# Substitutions in a helical minibinder against a *Dehalococcoidia* response regulatory domain

An acidic protein surface poses a particular problem for a binder. Its carboxylates are well solvated, so covering them is costly unless they receive charged or hydrogen-bonding partners, and any nonpolar groups between them must be matched in shape. The site studied here, on a response regulatory domain-containing protein from a *Dehalococcoidia* bacterium, spans aspartate-rich helices, a strand and adjoining loops.

Target sequence: MQEQRRVLVVGRDTDDMDTVTSTLEGSGYSVTGTLHDDIAIDLAASSEFDAILMADMTQKERTELRGEVLRKQPKIKVVQAEGPESVLTLLKQALR

Starting minibinder (84 residues): MSEQEIFLMERMEILKEEIRELLEKIRRGLLGEKERRKAKRAMRMDLQNMRQILNILKNMPVSPEKIERYRKEIEELAEEIGNL

Here is the predicted structure of the unmutated complex.
Amino acid sequence: MQEQRRVLVVGRDTDDMDTVTSTLEGSGYSVTGTLHDDIAIDLAASSEFDAILMADMTQKERTELRGEVLRKQPKIKVVQAEGPESVLTLLKQALR
Amino acid sequence: MSEQEIFLMERMEILKEEIRELLEKIRRGLLGEKERRKAKRAMRMDLQNMRQILNILKNMPVSPEKIERYRKEIEELAEEIGNL
């Protein structure tokens, strides 16, 4: 039996973060959320995640965070979403 | 003390300070209703991040006294946030 998949969610908007977290947890994912890129990098350095999901971030912010996180966990899947309605589909495709 | 432990403790202190600043703004009435709700949500997420960092620190060679101090601080902050 497969262990629960672990997802790190980084974003800017608390309402979107609540929605994303509820959606992913309702589908059986273990979600760790943060509003701070530095926290995300430290969590990625200290715990294994199957994916990182970046929400409500600019392209510059995503590029910088991706670089730091991949340095800590080179096999992590990186998922970008513009809103909560697409996160589950994109995450399933990345983790298939 | 490892480099990872140092970074995690610094993050813990930054999160605590951010929560305390938001609590002060709310208590002083410095935020409108929408900003107050967003601040409360942000504080709850920061608190959850503190709990996650504490769990990581528990798996490292960190003194039990430091772990218990952070645990108490987290519970005190949780109570302050819940009393809003």
């Amino acid at each position: 039996m497969q262990e629960q998949r672990r997802v790190l969610v980084v974003g800017r908007d608390t309402d979107d973060m609540d929605t994303v977290t509820s959606t992913l947890e309702g589908s059986g994912y273990s979600v760790t959320g943060t509003l701070h890129d530095d926290i995300a990098i430290d969590l990625a350095a200290s715990s294994e995640f199957d994916a990182i999901l970046m929400a409500d971030m600019t392209q510059k912010e995503r590029t910088e965070l991706r670089g730091e996180v991949l340095r800590k966990q080179p096999k992590i899947k990186v998922v970008q979403a513009e809103g909560p309605e697409s996160v589950l589909t994109l995450l399933k495709q990345a983790l298939r | 003390m490892s480099e990872q432990e140092i970074f995690l403790m610094e993050r813990m202190e930054i999160l605590k300070e951010e929560i305390r600043e938001l609590l002060e703004k709310i208590r002083r009435g410095l935020l409108g209703e929408k900003e107050r709700r967003k601040a409360k949500r942000a504080m709850r997420m920061d608190l959850q991040n503190m709990r996650q960092i504490l769990n990581i620190l528990k798996n490292m060679p960190v003194s039990p006294e430091k772990i218990e101090r952070y645990r108490k601080e987290i519970e005190e902050l949780a109570e302050e946030i819940g009393n809003l």

All structures and binding outcomes were predicted by computer, with mutants ranked by a model's score for the interface, and none was measured.

In the starting model, binder helix 1 lay along target His36, Asp38, Ile39, Asp42 and Ser46. Binder helix 2 ran from target Asp13, Asp15 and Asp18 across the strand at Gly33 and Thr34 to Ser46. Each mutant was made from, and compared with, the best design up to that point, termed the reference.

## I14F

The I14F mutant was a far better predicted binder than the starting design. Binder Ile14, in helix 1, had made no persistent target contact, whereas Phe14 rested against target His36. The longer, flat side chain probably reached an imidazole that isoleucine could not, adding a favorable contact between rings. This mutant became the reference.

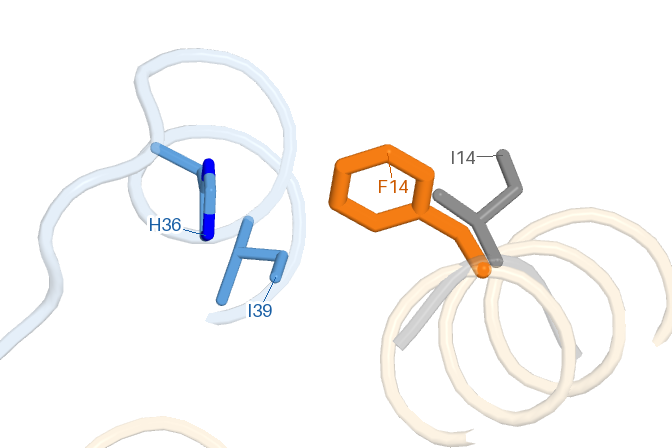
I14F is shown near target His36 and Ile39, with the old side chain in gray, the new one in orange and target residues in blue. The close-ups each come from a single predicted structure, whose polar contacts are dashed; a bond that most other predictions lack is treated as absent in the text.

## L15Y

Predicted affinity decreased sharply with L15Y. Binder Leu15, in helix 1, had made a hydrophobic contact with target Ile39, and the tyrosine mutant could not be placed reliably on the target. A bulky phenol may not fit the space that leucine occupied. Leu15 was retained.

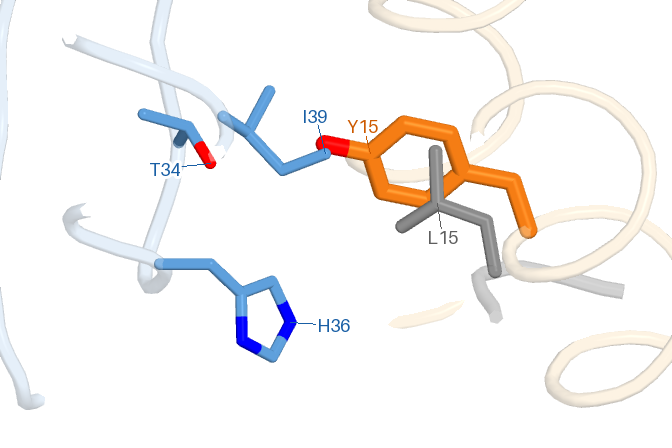
L15Y is shown with target Thr34, His36 and Ile39.

## R11L and E18D

Together, R11L and E18D ranked far worse than the reference. In helix 1, binder Arg11 had lain along target Asp38, Ile39 and Asp42, forming a salt bridge with Asp42, while binder Glu18 had hydrogen-bonded to target His36. The mutant gave no dependable binding mode. Leucine cannot pair with a carboxylate and aspartate has less reach than glutamate, so either change could have been responsible. Neither was kept.

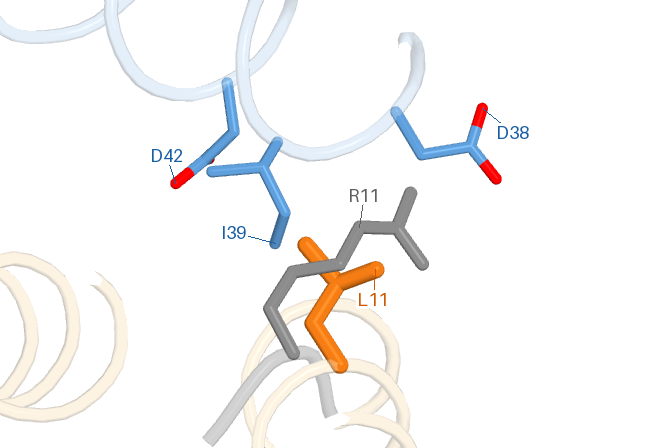
R11L is shown with target Asp38, Ile39 and Asp42.

## A42M and M45Q

The helix 2 pair A42M and M45Q was greatly inferior by the score and was discarded. Binder Ala42 had only grazed target Thr14 and Leu35, and Met42 made fuller contact with Leu35. Binder Met45 had covered target Met17, Gly33, Thr34 and Leu35; Gln45 kept Leu35 and hydrogen-bonded to the Gly33 backbone, but left Met17 and Thr34. Binder Lys38 also lost its salt bridges to target Asp13 and Asp15, and binder Gln52 its contact with target Thr32. A polar amide may suit this nonpolar patch poorly, although crowding by Met42 could equally have contributed.

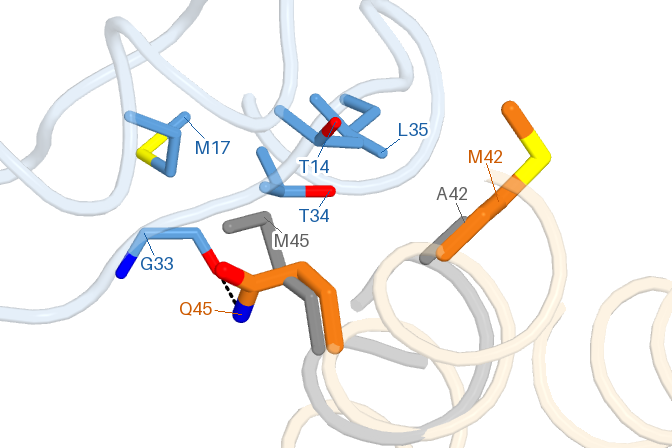
M45Q and A42M are shown with target Thr14, Met17, Gly33, Thr34 and Leu35.

## R41K and I56W

Combining R41K with I56W, both in helix 2, gave a much poorer predicted binder. Like the arginine, binder Lys41 touched target Thr14 and formed salt bridges with Asp15 and Asp18. Binder Ile56 had rested on target Ser46, and Trp56 extended to Leu43 and Ser47 as well, while the Gln52 contact with target Thr32 disappeared. The large indole may have disturbed the seating of the helix despite its wider footprint, but its effect was not isolated. The reference stood.

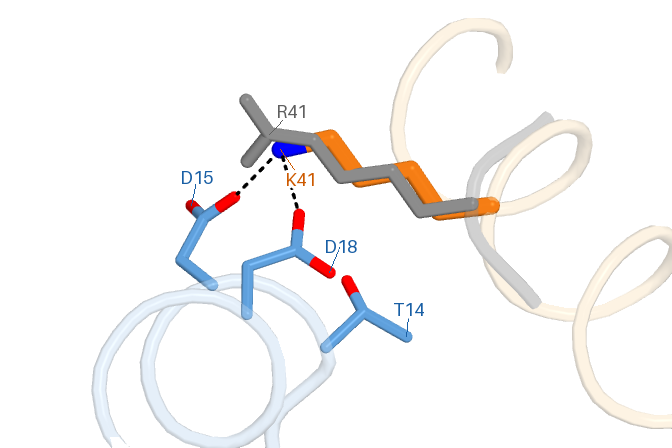
R41K is shown with target Thr14, Asp15 and Asp18.

## L15I

L15I caused a large decrease in predicted affinity and was dropped. Binder Ile15 still touched target Ile39, as leucine had, so the contacts did not explain the loss. With the tyrosine result, it suggested that this position depends on the shape of leucine, and that hydrophobicity alone is insufficient.

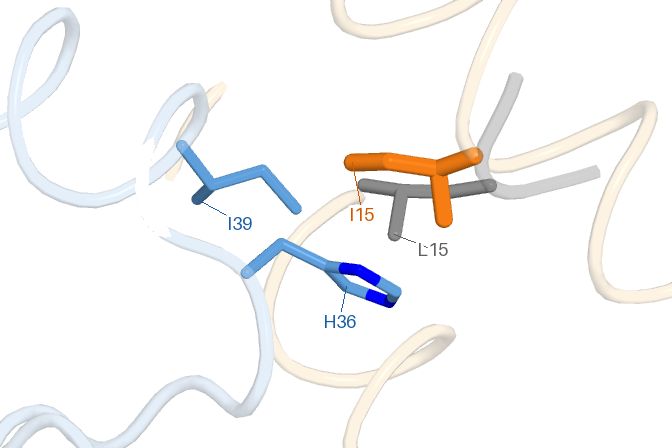
L15I is shown with target His36 and Ile39.

## K38N

The K38N mutant ranked about level with the reference. Binder Lys38, in helix 2, had formed salt bridges with target Asp13 and Asp15, whereas Asn38 merely brushed Thr14. These ion pairs apparently contributed little, perhaps because water competes effectively for such charges. Lys38 remained in place.

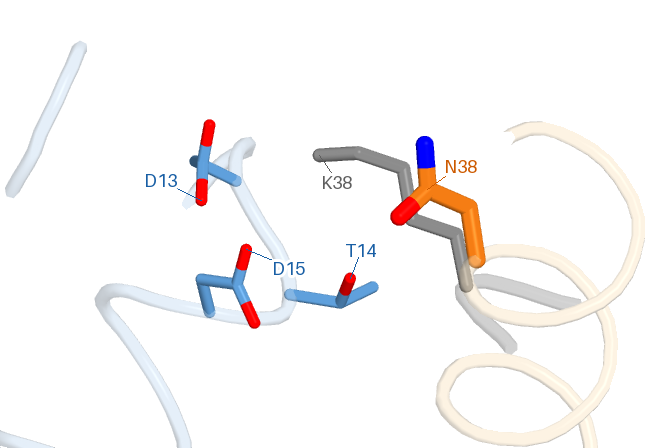
K38N is shown with target Asp13, Thr14 and Asp15.

## I53R

By the score, I53R was far inferior and was not adopted. Binder Ile53, in helix 2, had no consistent target contact, yet the arginine mutant lacked a well-defined docked position. Lost contacts therefore offered no direct explanation. Isoleucine may support the binder's own helical packing, which a long, charged side chain could disrupt.

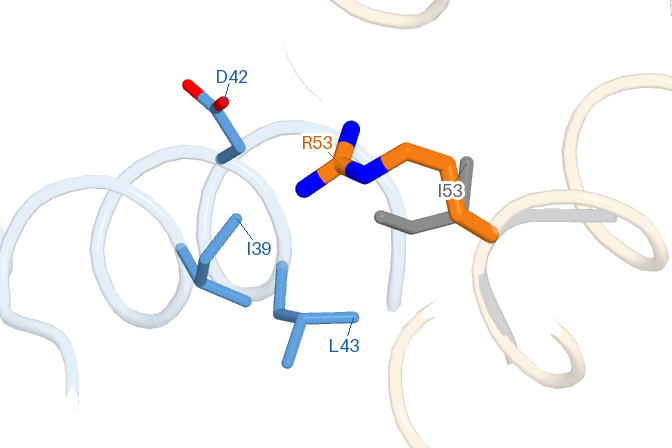
I53R is shown with target Ile39, Asp42 and Leu43.

## I56P

With I56P, the design ranked much worse. Binder Pro56 still touched target Ser46, but binder Gln4 lost its hydrogen bond to that serine and Gln52 lost contact with target Thr32. Proline lacks a backbone amide hydrogen and may have distorted helix 2, shifting this end of the interface. Ile56 was retained.

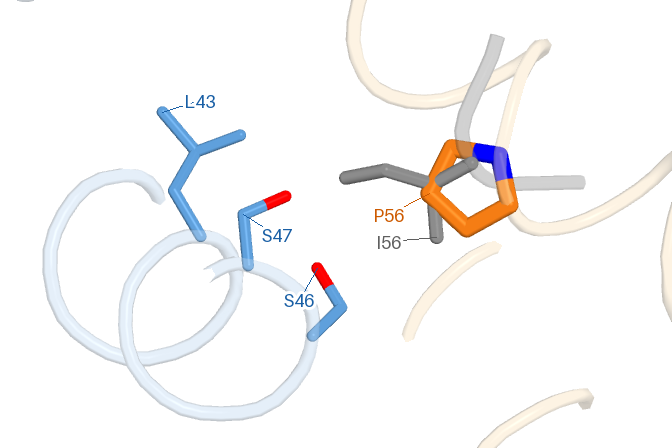
I56P is shown with target Leu43, Ser46 and Ser47.

## D46W and N49A

The mutant carrying D46W and N49A was a far poorer predicted binder and was set aside. In helix 2, binder Asp46 had hydrogen-bonded to target His36. Binder Asn49 had hydrogen-bonded to the target Gly33 backbone and Thr34, while lying against Thr34 and Ile39. No trustworthy complex emerged for the mutant. Loss of these central polar interactions, the bulk of tryptophan, or both could account for the result.

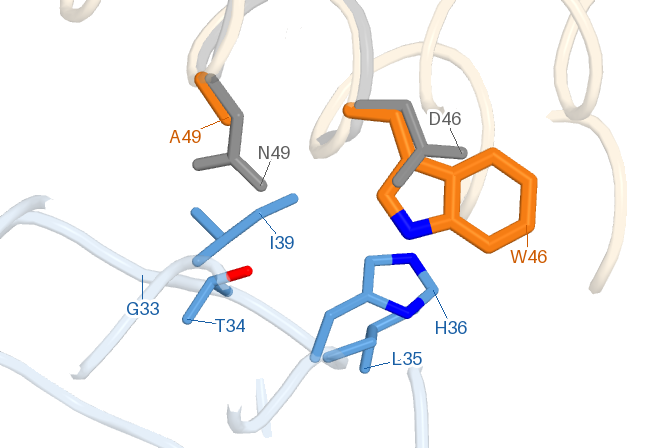
N49A and D46W are shown with target Gly33, Thr34, Leu35, His36 and Ile39, with the mutant superimposed on the reference pose.

## F14Q

Predicted affinity decreased with F14Q. Binder Gln14 gave up the phenylalanine's contact with target His36 and only skimmed Asp38. A new packing contact between binder Gln4 and target Ser46 did not compensate. The result supported the inferred value of a ring beside His36, and Phe14 was kept.

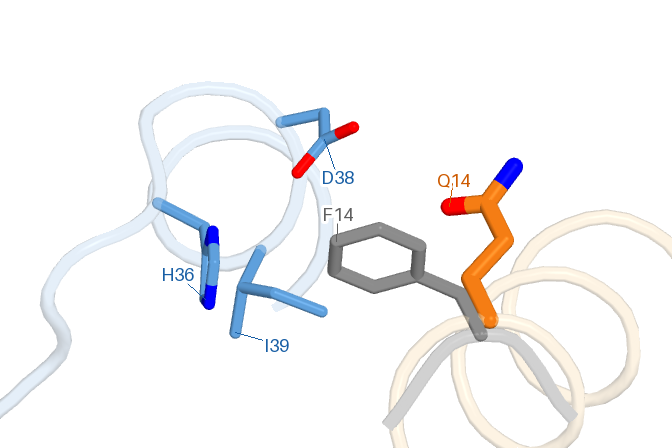
F14Q is shown with target His36, Asp38 and Ile39.

## R37Y

R37Y ranked worse than the reference and was not carried forward. Binder Arg37, in helix 2, had formed a salt bridge with target Asp15, which Tyr37 scarcely reached. Binder Arg41 also lost its bridge to Asp15, and Gln52 its contact with target Thr32. Given the neutral K38N result, the decrease may have reflected several partners withdrawing from Asp15 at once, more than the loss of any single ion pair.

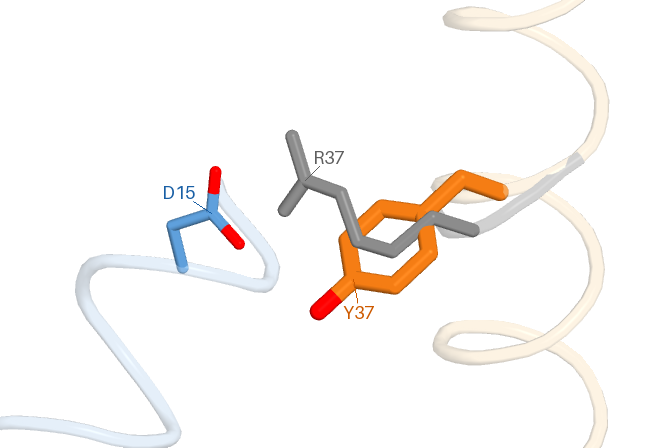
R37Y is shown with target Asp15.

## F7S

The F7S mutant was superior by the score. Binder Phe7, in helix 1, had made only glancing contact with target Asp42, whereas Ser7 hydrogen-bonded to it. A small hydroxyl donor plausibly suited the carboxylate better than a nonpolar ring did. The Gln52 contact with target Thr32 was lost here too, suggesting that it was dispensable and a weak explanation for earlier decreases. This mutant, carrying I14F and F7S, became the reference.

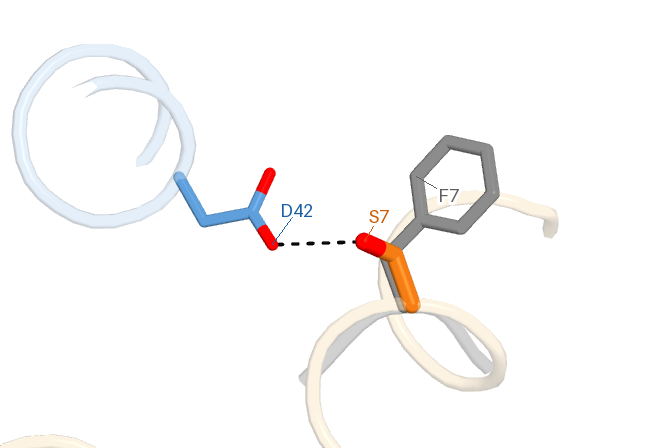
F7S is shown with target Asp42.

## I56Q

Introducing I56Q led to a steep decrease in predicted affinity. Binder Gln56 stayed against target Ser46, and Gln52 regained target Thr32. However, binder Gln4 lost its hydrogen bond to Ser46, and Lys38 its salt bridge to target Asp15. Every replacement at position 56 had touched Ser46, so that contact alone was insufficient. A compact, nonpolar side chain compatible with the helix may be needed to seat this end of the binder, and Ile56 stayed.

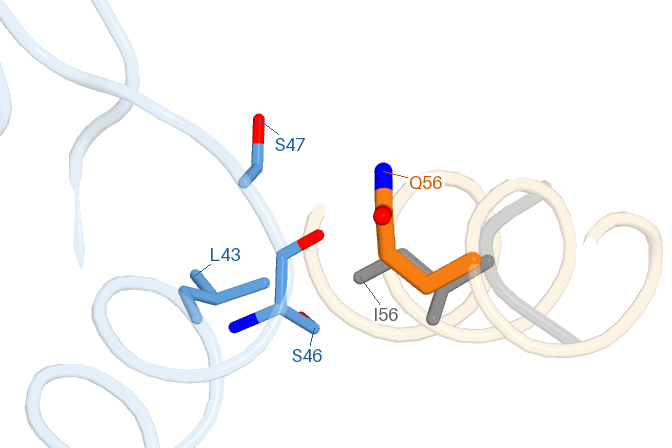
I56Q is shown with target Leu43, Ser46 and Ser47.

## F14P

F14P yielded a poorer predicted binder and was rejected. Binder Pro14 made no lasting target contact, and a new salt bridge from binder Arg11 to target Asp38 did not offset the loss. Proline may also have strained helix 1. Isoleucine, glutamine and proline had all failed to engage target His36, consistent with that contact underlying the advantage of phenylalanine.

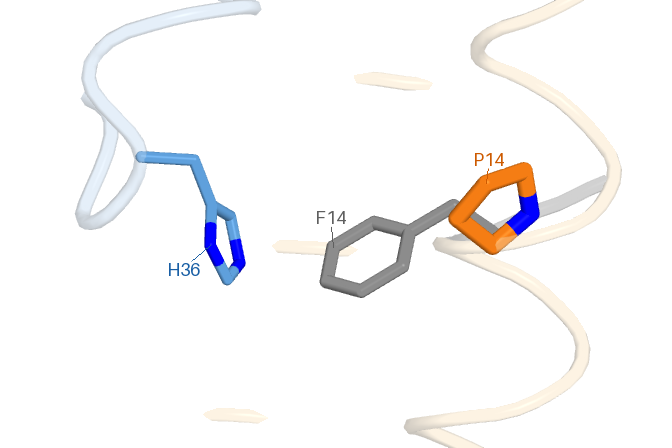
F14P is shown with target His36.

## R41K and M45F

Predicted affinity increased when R41K was combined with M45F. Binder Lys41 preserved the arginine's contact with target Thr14 and its salt bridges to Asp15 and Asp18, and additionally lay against Asp18. Binder Phe45 kept the methionine's contacts with target Met17 and Leu35, exchanging Gly33 and Thr34 for Asp18. The salt bridge from binder Arg37 to target Asp15, absent in the reference, reappeared.

A rigid ring may cover the Met17 and Leu35 patch well, in keeping with the poor ranking of the Gln45-containing mutant, but neither substitution was tested alone. Lysine was evidently tolerated here, which pointed toward Trp56 as the likelier liability in the earlier pair. Both substitutions were adopted.

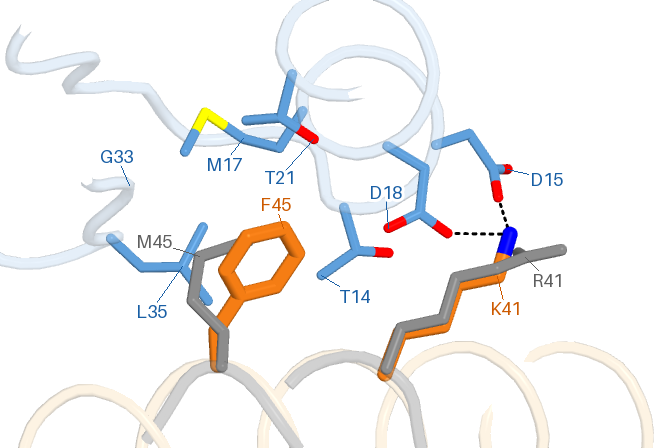
M45F and R41K are shown with target Thr14, Asp15, Met17, Asp18, Thr21, Gly33 and Leu35.

## Final design

The best design overall carried F7S, I14F, R41K and M45F. It was a far better predicted binder than the starting sequence, and its interface was modelled with confidence.

Final sequence: MSEQEISLMERMEFLKEEIRELLEKIRRGLLGEKERRKAKKAMRFDLQNMRQILNILKNMPVSPEKIERYRKEIEELAEEIGNL

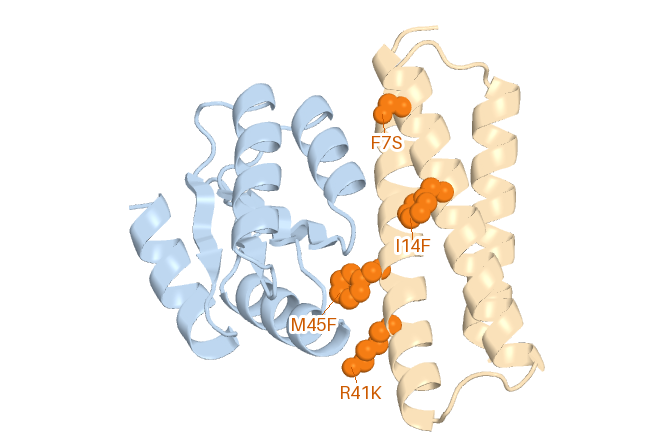
The whole final complex is shown with the target in pale blue, the binder in pale orange and side chains that differ from the start as orange spheres.

## What the target wants from a binder

The predictions favored close shape matching around target His36 and Ile39, with an aromatic ring at binder position 14 and leucine specifically at 15. Binder Arg11, Glu18, Asp46 and Asn49 supplied polar partners for target Asp42, His36 and the strand, and appear worth preserving, although they were altered only in pairs.

The acidic regions favored a small hydrogen-bond donor at binder position 7, facing target Asp42, and positive side chains at 37 and 41, facing Asp15 and Asp18; the charge at 38 was dispensable. The best-ranked designs presented methionine or phenylalanine at 45 to target Met17 and Leu35, and kept isoleucine at 53 and 56.

The predictions disfavored proline at the helical positions tested, polar replacements at 14, 53 and 56, tyrosine or isoleucine at 15, and probably added bulk at 56. Extra contacts did not by themselves raise predicted affinity; the gains came where the side chain appeared to suit both the chemistry and the shape of the target surface.